Shaping a minibinder against a DUF1934 protein

The binder covers a stretch of β-strands and adjoining loops on a DUF1934 domain-containing protein from Limosilactobacillus equigenerosi. This surface mixes an acidic strip with a patch of leucines, tyrosines and valine.

Target sequence: MVETRAVRVKLATKLHVGDEHDQYSFEEPGQLAQLQNGRWYLRYTEHQNGVASPVQFRFDDEQIVLTRGKNPQTTLIFDAHQPATVQYPTAYGKLNLEVKTTTYAPLIDWTHAIGKVNLAYELHHQGHRLGKYQLTLQFQA

Starting binder, 80 residues: DEEEEEELERIASIFVNFGAAGEDPSPKERKKFEKAAAKYKSLSKKQRKRVSRLVRKKSKSFYLPSEFLAILLFFIEMAK

Predicted starting complex, target first:
């Protein structure tokens, strides 16, 4: 049986690429669900400049998996202990990106459907660091 | 210089449109990207910085993922 709770989602991502700094932030209604496999999922739709993109966070024991979009769908895996490699689709082909999580700080109360997740990570490709990121996810019923 | 800014904006637009293509780009689109990448590499440091800022601004308008600029800069260096 699947139980679903309505939540408000706030996502902020700060990034450094080359000499540039930027920030993305979203506040959206979303849904928190625990599926029959026992795993928790947070789902919502991000809106920017009239474009809607589905977003899902899957919460595993020692990983958080972020998927975005549809055709192509992109995936980032934040592992608490080791770098994770994802195959990331781009117009330049599919890349093997290494996600090196440097801060892994989920603080979640599943019973009350409230959480704050802080992730800091780097993206690497072929031994080159492409960028540094800090992601803060908040949700509450 | 208005003429210079127009050229930098044209280069930035080519980069963003290439990234927004969805599926594998056509040979025509790849050739257009390669030509723009070569021009980018011939620019001054100040001009390249301006193109990068234009790409970032345009990427938000097209809702390209936050990883796009980093991936783009890597592929510009790989282009011939």
């Amino acid at each position: 049986m699947v139980e679903t709770r309505a939540v408000r989602v706030k996502l902020a991502t700060k990034l450094h690429v080359g000499d540039e700094h930027d920030q993305y932030s979203f506040e959206e209604p979303g849904q928190l669900a625990q599926l029959q496999n026992g795993r928790w999922y947070l789902r919502y739709t991000e809106h920017q400049n009239g474009v809607a993109s589905p977003v899902q966070f899957r919460f595993d024991d020692e990983q958080i998996v972020l998927t975005r979009g549809k055709n192509p769908q992109t995936t980032l895996i934040f592992d608490a202990h080791q770098p994770a490699t994802v195959q990331y689709p781009t117009a330049y082909g599919k890349l093997n990106l290494e996600v090196k999580t440097t801060t892994y700080a989920p603080l979640i109360d599943w019973t009350h459907a409230i959480g704050k997740v802080n992730l800091a990570y780097e993206l690497h490709h072929q031994g080159h660091r492409l960028g540094k990121y800090q992601l803060t996810l908040q949700f509450q019923a | 210089d208005e003429e210079e800014e127009e050229e930098l904006e044209r280069i930035a637009s080519i980069f963003v449109n290439f990234g927004a293509a969805g599926e594998d780009p056509s040979p025509k689109e790849r050739k257009k990207f390669e030509k723009a990448a070569a021009k980018y590499k011939s620019l001054s440091k100040k001009q390249r910085k301006r193109v990068s800022r234009l790409v970032r601004k345009k990427s938000k308008s097209f809702y390209l993922p936050s990883e796009f600029l980093a991936i783009l800069l890597f592929f510009i260096e790989m282009a011939k």

At the start, the binder's third helix faces the target's Glu20 and Asp22, while its fourth lies across Val17, Tyr88, Leu95 and Leu130. Every structure and outcome here is computed, and none has been checked by experiment. Each round mutates the best design so far, the template, and is compared with it.

1. If the binder carried F15I and R53N, would its predicted binding get stronger? Result: No, it would weaken. In the template, Phe15 has no steady hold on the target, while Arg53 forms a salt bridge with the target's Glu20. Asparagine lacks that charge, and isoleucine might disturb the binder's own packing, but the variant cannot be placed reliably enough to tell. Both mutations are dropped.

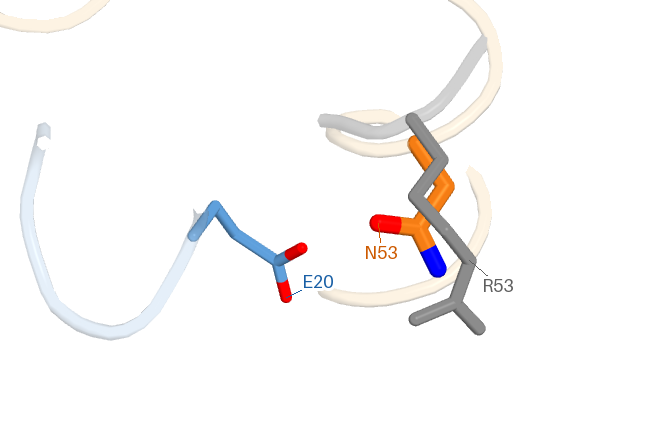
R53N beside target Glu20, with the old side chain gray, the new one orange and target residues blue. Each close-up shows one of several predicted models, with close polar atoms joined by dashes; the discussion ignores those that don't recur across predictions.

2. Is a variant with F33Y, Y63F, A70M and L73M expected to keep, gain or lose binding? Result: Likely to lose a great deal. Phenylalanine cannot make Tyr63's hydrogen bond to the target's Glu46, and methionine adds bulk where Ala70 meets the target's Val17 and Leu130. Phe33 and Leu73 only graze the target. With no dependable model of the complex, the cause stays open, and the template stands.

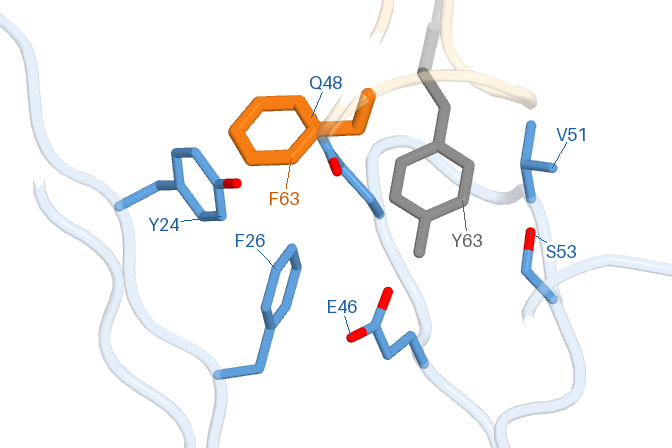
Y63F among target Phe26, Glu46, Gln48, Val51 and Ser53.

3. Is predicted complex formation favored or disfavored by R56S and S66P? Result: Favored. Ser56 gives up arginine's salt bridges to the target's Glu20 and Asp22, while Pro66 keeps serine's contact with the target's Tyr24. The binder's Glu23, Lys60 and Leu69 gain contacts with Pro89, Gln48 and Glu20, respectively. Proline often suits the start of a helix and may steady helix 4, though this pair cannot establish that. Both mutations enter the template.

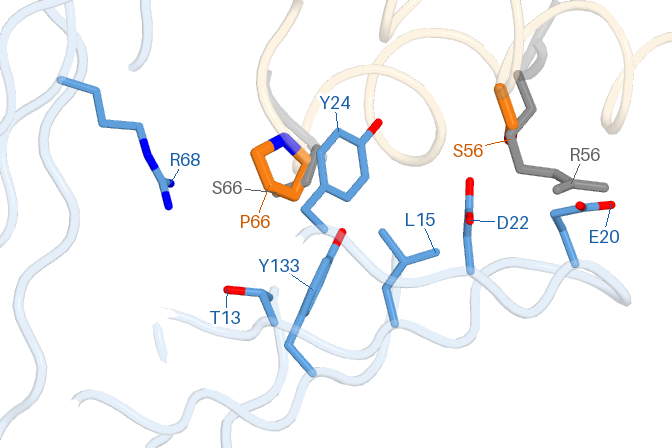
S66P and R56S with target Thr13, Glu20, Asp22, Tyr24 and Tyr133.

4. With R53K and L64E, would the modelled binder lose grip? Result: Yes, its grip would loosen. Lys53 rests against the target's Glu20 as arginine does, and loop position 64 trades a faint touch on Tyr24 for one on Gln48. Elsewhere, the binder's Tyr63 leaves Phe26 and its Leu69 leaves Glu20, hinting at a shift in seating. The template is unchanged.

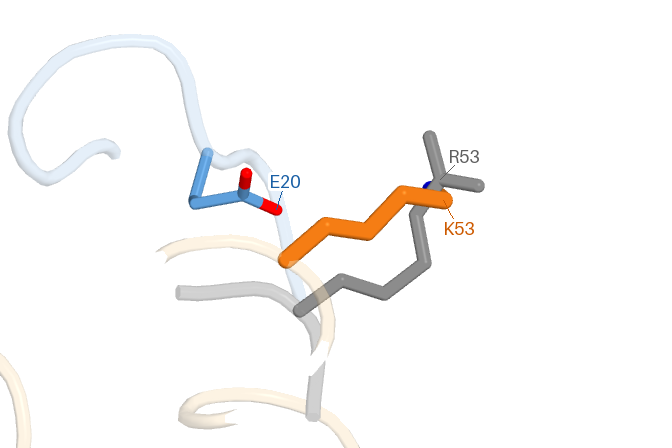
R53K next to target Glu20.

5. Would S61N, E67Y, L69A and A70P strengthen predicted binding? Result: No, it would weaken sharply, and no trustworthy placement emerges. Ser61 only brushes the target, but Glu67 hydrogen-bonds to the target's Tyr88, and Leu69 and Ala70 cover its Val17. A proline inside helix 4 could break the helix, one plausible cause among several. None is kept.

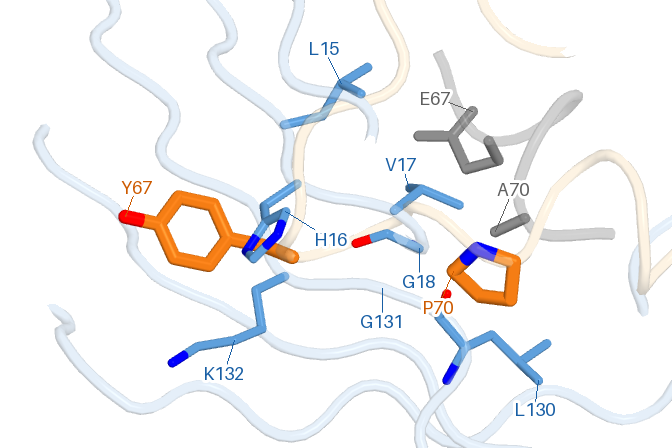
E67Y and A70P, laid onto the template's pose, near target Leu15, Val17 and Leu130.

6. Should R53K, F62A, Y63G and F75L keep, gain or lose predicted binding? Result: Likely to gain. Gly63 surrenders tyrosine's packing and its hydrogen bond to the target's Glu46, while Ala62 and Lys53 make only glancing contact. Leu75 sits against the target's Thr90 and Tyr92, where phenylalanine meets Tyr92 and Leu95. The binder's Arg30 now reaches Ala91 and Tyr92, although its Glu67 parts from Tyr88. Smaller residues may let the helices settle better, but no single mutation can be credited. All four are carried forward.

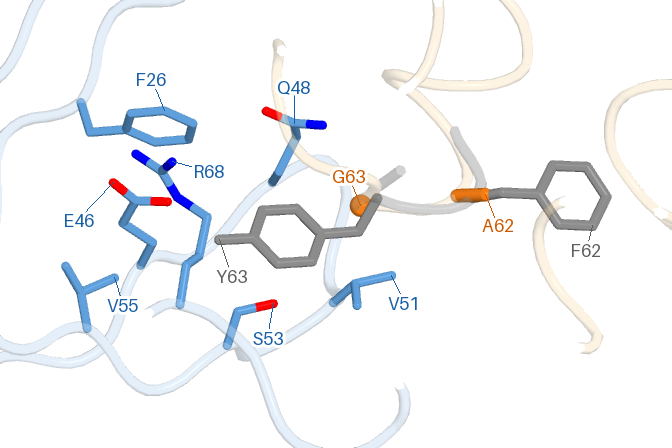
Y63G and F62A facing target Phe26, Glu46, Gln48, Val51 and Ser53.

7. Does the model favor or disfavor complex formation with S52I? Result: It favors it. Serine in helix 3 scarcely reaches the target's Glu20, whereas isoleucine lies against it, probably using the nonpolar stem of the glutamate side chain. The gain comes even as the binder's Arg30 loses its hydrogen bond to Ala91 and its Lys49 loses packing with Asp19. Ile52 joins the template.

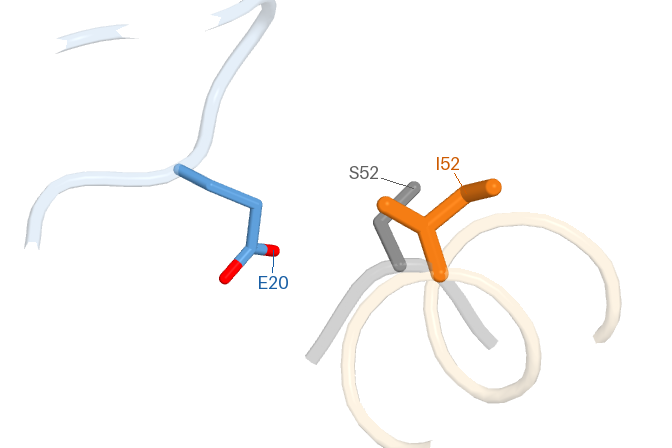
S52I alongside target Glu20.

8. If E23Q, F68L, A70M and L75E were made, would the predicted grip loosen? Result: Yes, greatly. Gln23 loses the salt bridge to the target's Lys94, and Leu68 loses a faint touch on Tyr88. Met70 leaves the target's Val17 for Leu123 and Tyr133 while still meeting Leu130. Glu75 hydrogen-bonds to the backbone of Ala91 but brings charge to a spot that holds leucine. Crowding at 70 or that charge could be responsible. The template stays.

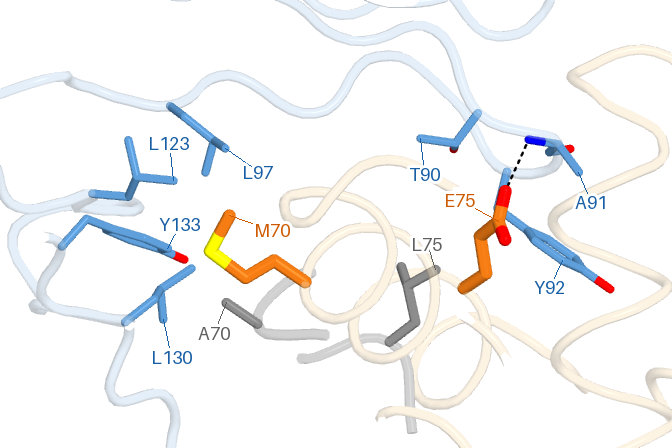
A70M and L75E with target Thr90, Ala91, Tyr92, Leu123, Leu130 and Tyr133.

9. If the binder carried F18M, E23K, L73V and F74L, would modelled binding get stronger? Result: No, it would stay about the same. Met18 keeps the target's Ala91 but loses Tyr92, and Lys23 and Val73 have no steady partner. Leu74 retains His125 while releasing Leu95 and Leu130. New contacts from the binder's Arg30 and Lys53 may compensate, or the lost ones may matter little. Nothing is adopted.

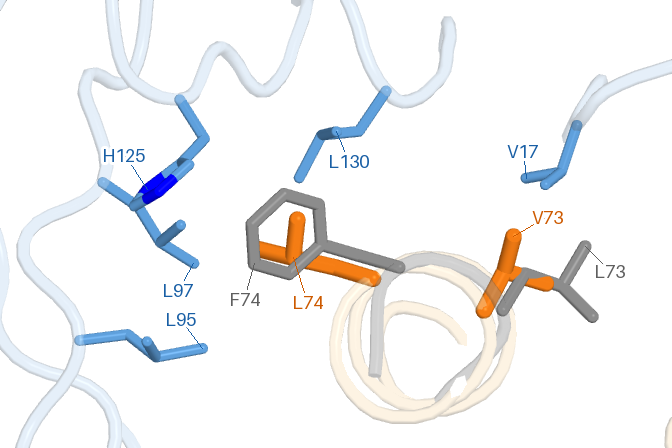
F74L and L73V near target Val17, Leu95, His125 and Leu130.

10. Is the K60F and L69F variant expected to keep, gain or lose binding? Result: Likely to lose it. Lys60, in helix 3, forms a salt bridge with the target's Asp22 and a hydrogen bond to the backbone of Gln23. Phenylalanine can do neither, though it still lies against Tyr24. Phe69 meets Val17 and Glu20 just as leucine does, so position 60 is the likelier cause. Both are set aside.

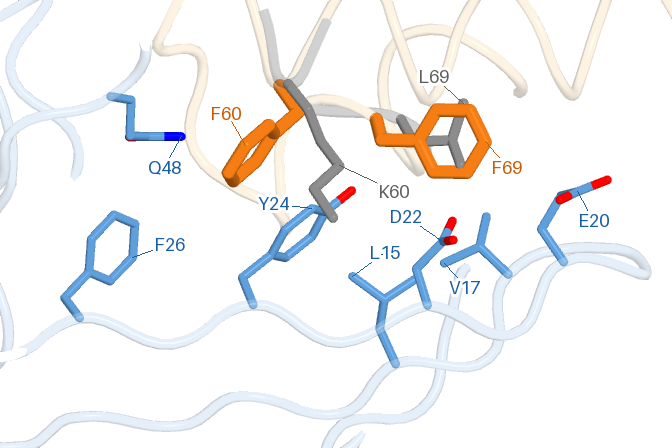
K60F and L69F with target Val17, Glu20, Asp22, Tyr24 and Gln48.

11. Is complex formation predicted to be favored or disfavored by E23P? Result: Neither. In this binder loop, proline keeps the contact with the target's Pro89 and forfeits the salt bridge to Lys94. That bridge appears dispensable, perhaps because water competes for such charges. The template keeps Glu23.

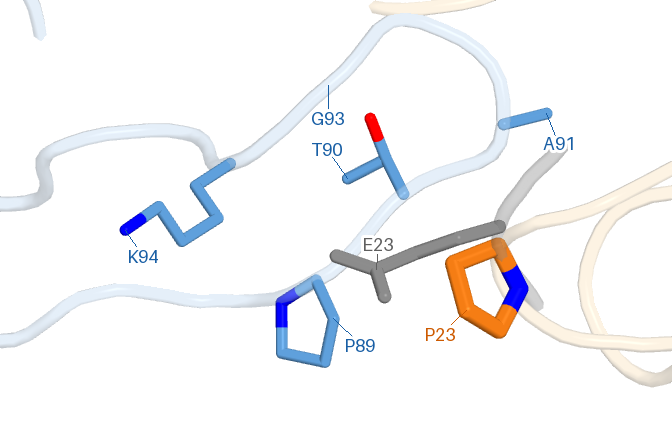
E23P beside target Pro89 and Lys94.

12. Would E23T and L64I cost the binder its predicted grip? Result: Yes, it would loosen markedly. Thr23 touches the target's Pro89 and Thr90 without bridging to Lys94, and Ile64 grazes Tyr24 but no longer Gln48. Since proline loses the same bridge harmlessly, the contacts do not explain the drop. The pair is discarded.

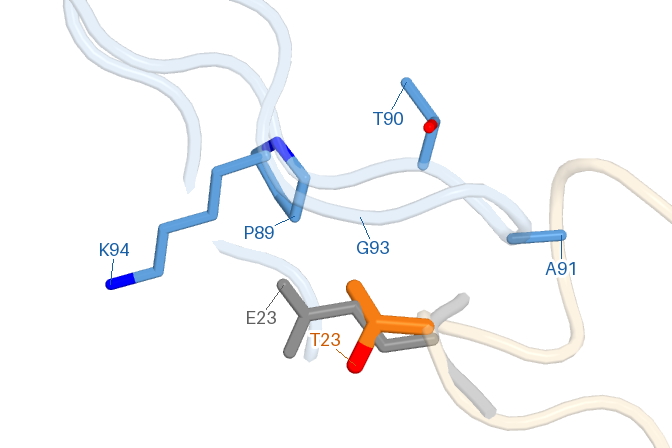
E23T near target Pro89, Thr90 and Lys94.

13. Would L64M and A70L make computed binding stronger? Result: No, it would weaken. Met64 gains a backbone hydrogen bond to the target's Gln48, and Leu70 spreads beyond Val17 and Leu130 to Leu15, Gly131 and Tyr133. However, the binder's Ile52 and Leu69 slip off Glu20, and its Lys60 loses packing against Asp22. The larger residue at 70 may prop the binder away from the acidic strip. The template stands.

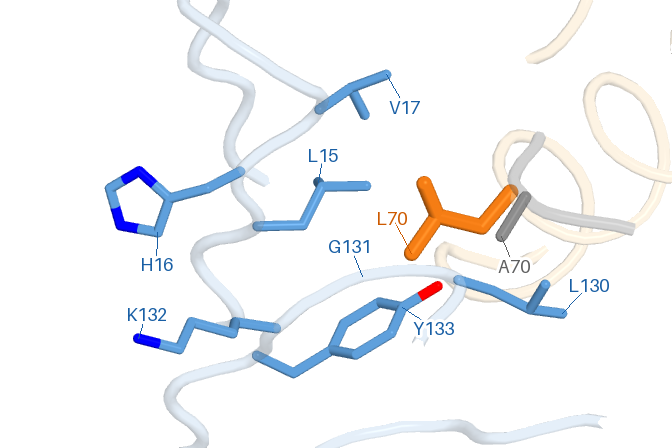
A70L among target Leu15, Val17, Leu130, Gly131 and Tyr133.

14. Is L64E alone expected to keep, gain or lose binding? Result: Likely to keep it. Leucine only skims the target's Tyr24 and Gln48. Glu64 hydrogen-bonds to Gln48 through backbone, and the binder's Leu73 settles onto Val17, but these bring no clear benefit. The template retains Leu64.

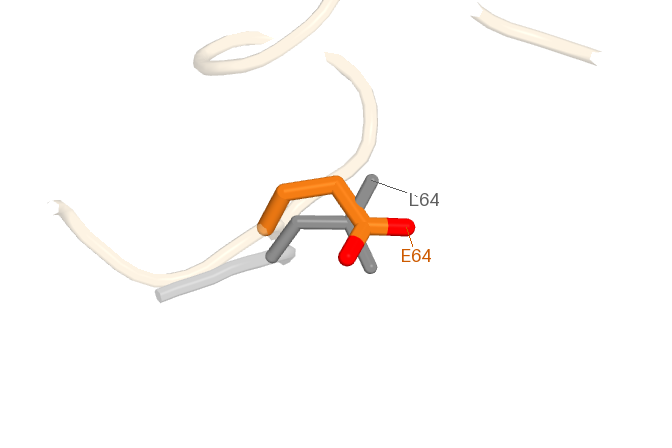
L64E, with no target residue close enough to be drawn.

15. Is modelled complex formation favored or disfavored by S56R and L64E? Result: Favored. Where serine hardly reaches, Arg56 restores salt bridges to the target's Glu20 and Asp22, and Glu64 again bonds to Gln48. Because L64E alone changes little, arginine probably drives the gain. This also suggests that round 3 improves despite losing it. Both mutations enter the template.

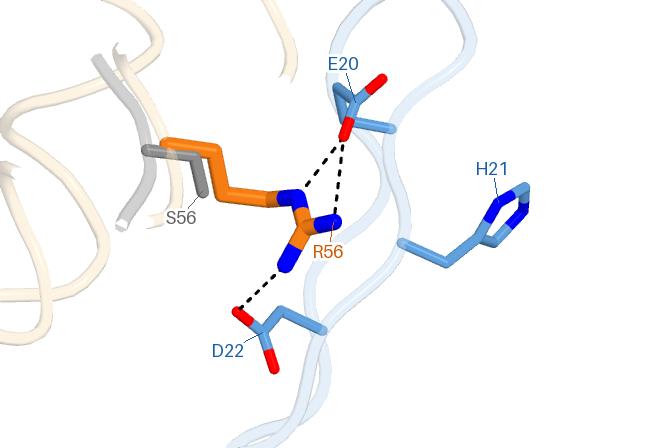
S56R facing target Glu20, His21 and Asp22.

16. With E23P and S42G, would the predicted grip loosen? Result: No, it stays about the same. Pro23 loses the target's Pro89 and Lys94 and just brushes Thr90 and Ala91. Position 42, in helix 2, has no steady target contact as either residue. Neither mutation is kept.

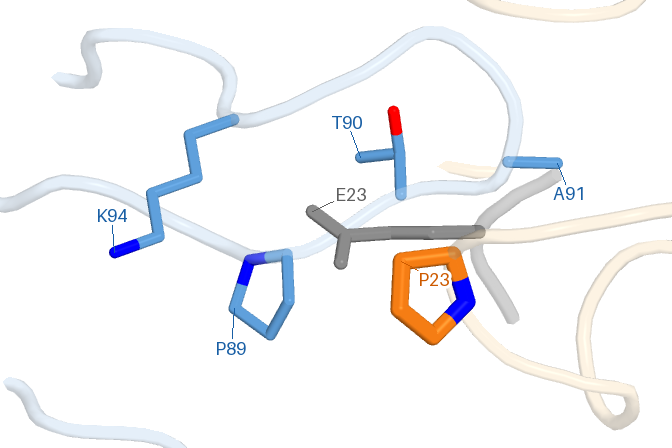
E23P near target Pro89, Thr90, Ala91 and Lys94.

The best design comes from round 15 and differs from the start by S52I, R53K, F62A, Y63G, L64E, S66P and F75L. Its interface is confidently modelled, and its predicted binding is far better than the starting binder's.

Final binder: DEEEEEELERIASIFVNFGAAGEDPSPKERKKFEKAAAKYKSLSKKQRKRVIKLVRKKSKSAGEPPEFLAILLFLIEMAK

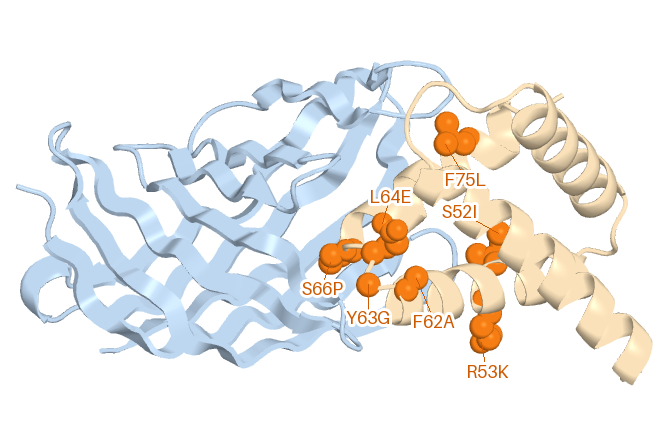
The final complex, with the target pale blue, the binder pale orange and side chains that differ from the start as orange spheres.

What does this target want? Along its acidic strip, the predictions favor long, positive side chains: binder Arg56 spanning Glu20 and Asp22, and Lys60 at Asp22, with nonpolar Ile52 against Glu20. On helix 4 they favor Pro66 against the target's Tyr24, followed by a hydrophobic face of Leu69, Ala70, Ile71, Phe74 and Leu75 covering Val17, Tyr88, Tyr92, Leu95 and Leu130. Binder Glu67 adds a salt bridge to Arg68 and a hydrogen bond to Tyr121. Positions 62 and 63 can be small, and the salt bridge from position 23 is optional.

The predictions argue for avoiding anything larger than alanine at 70, an aromatic ring at 60 and a charge at 75, although each appears only alongside other mutations. Above all, they favor a binder that sits against the acidic strip and the hydrophobic patch together, without adding bulk at one at the expense of the other.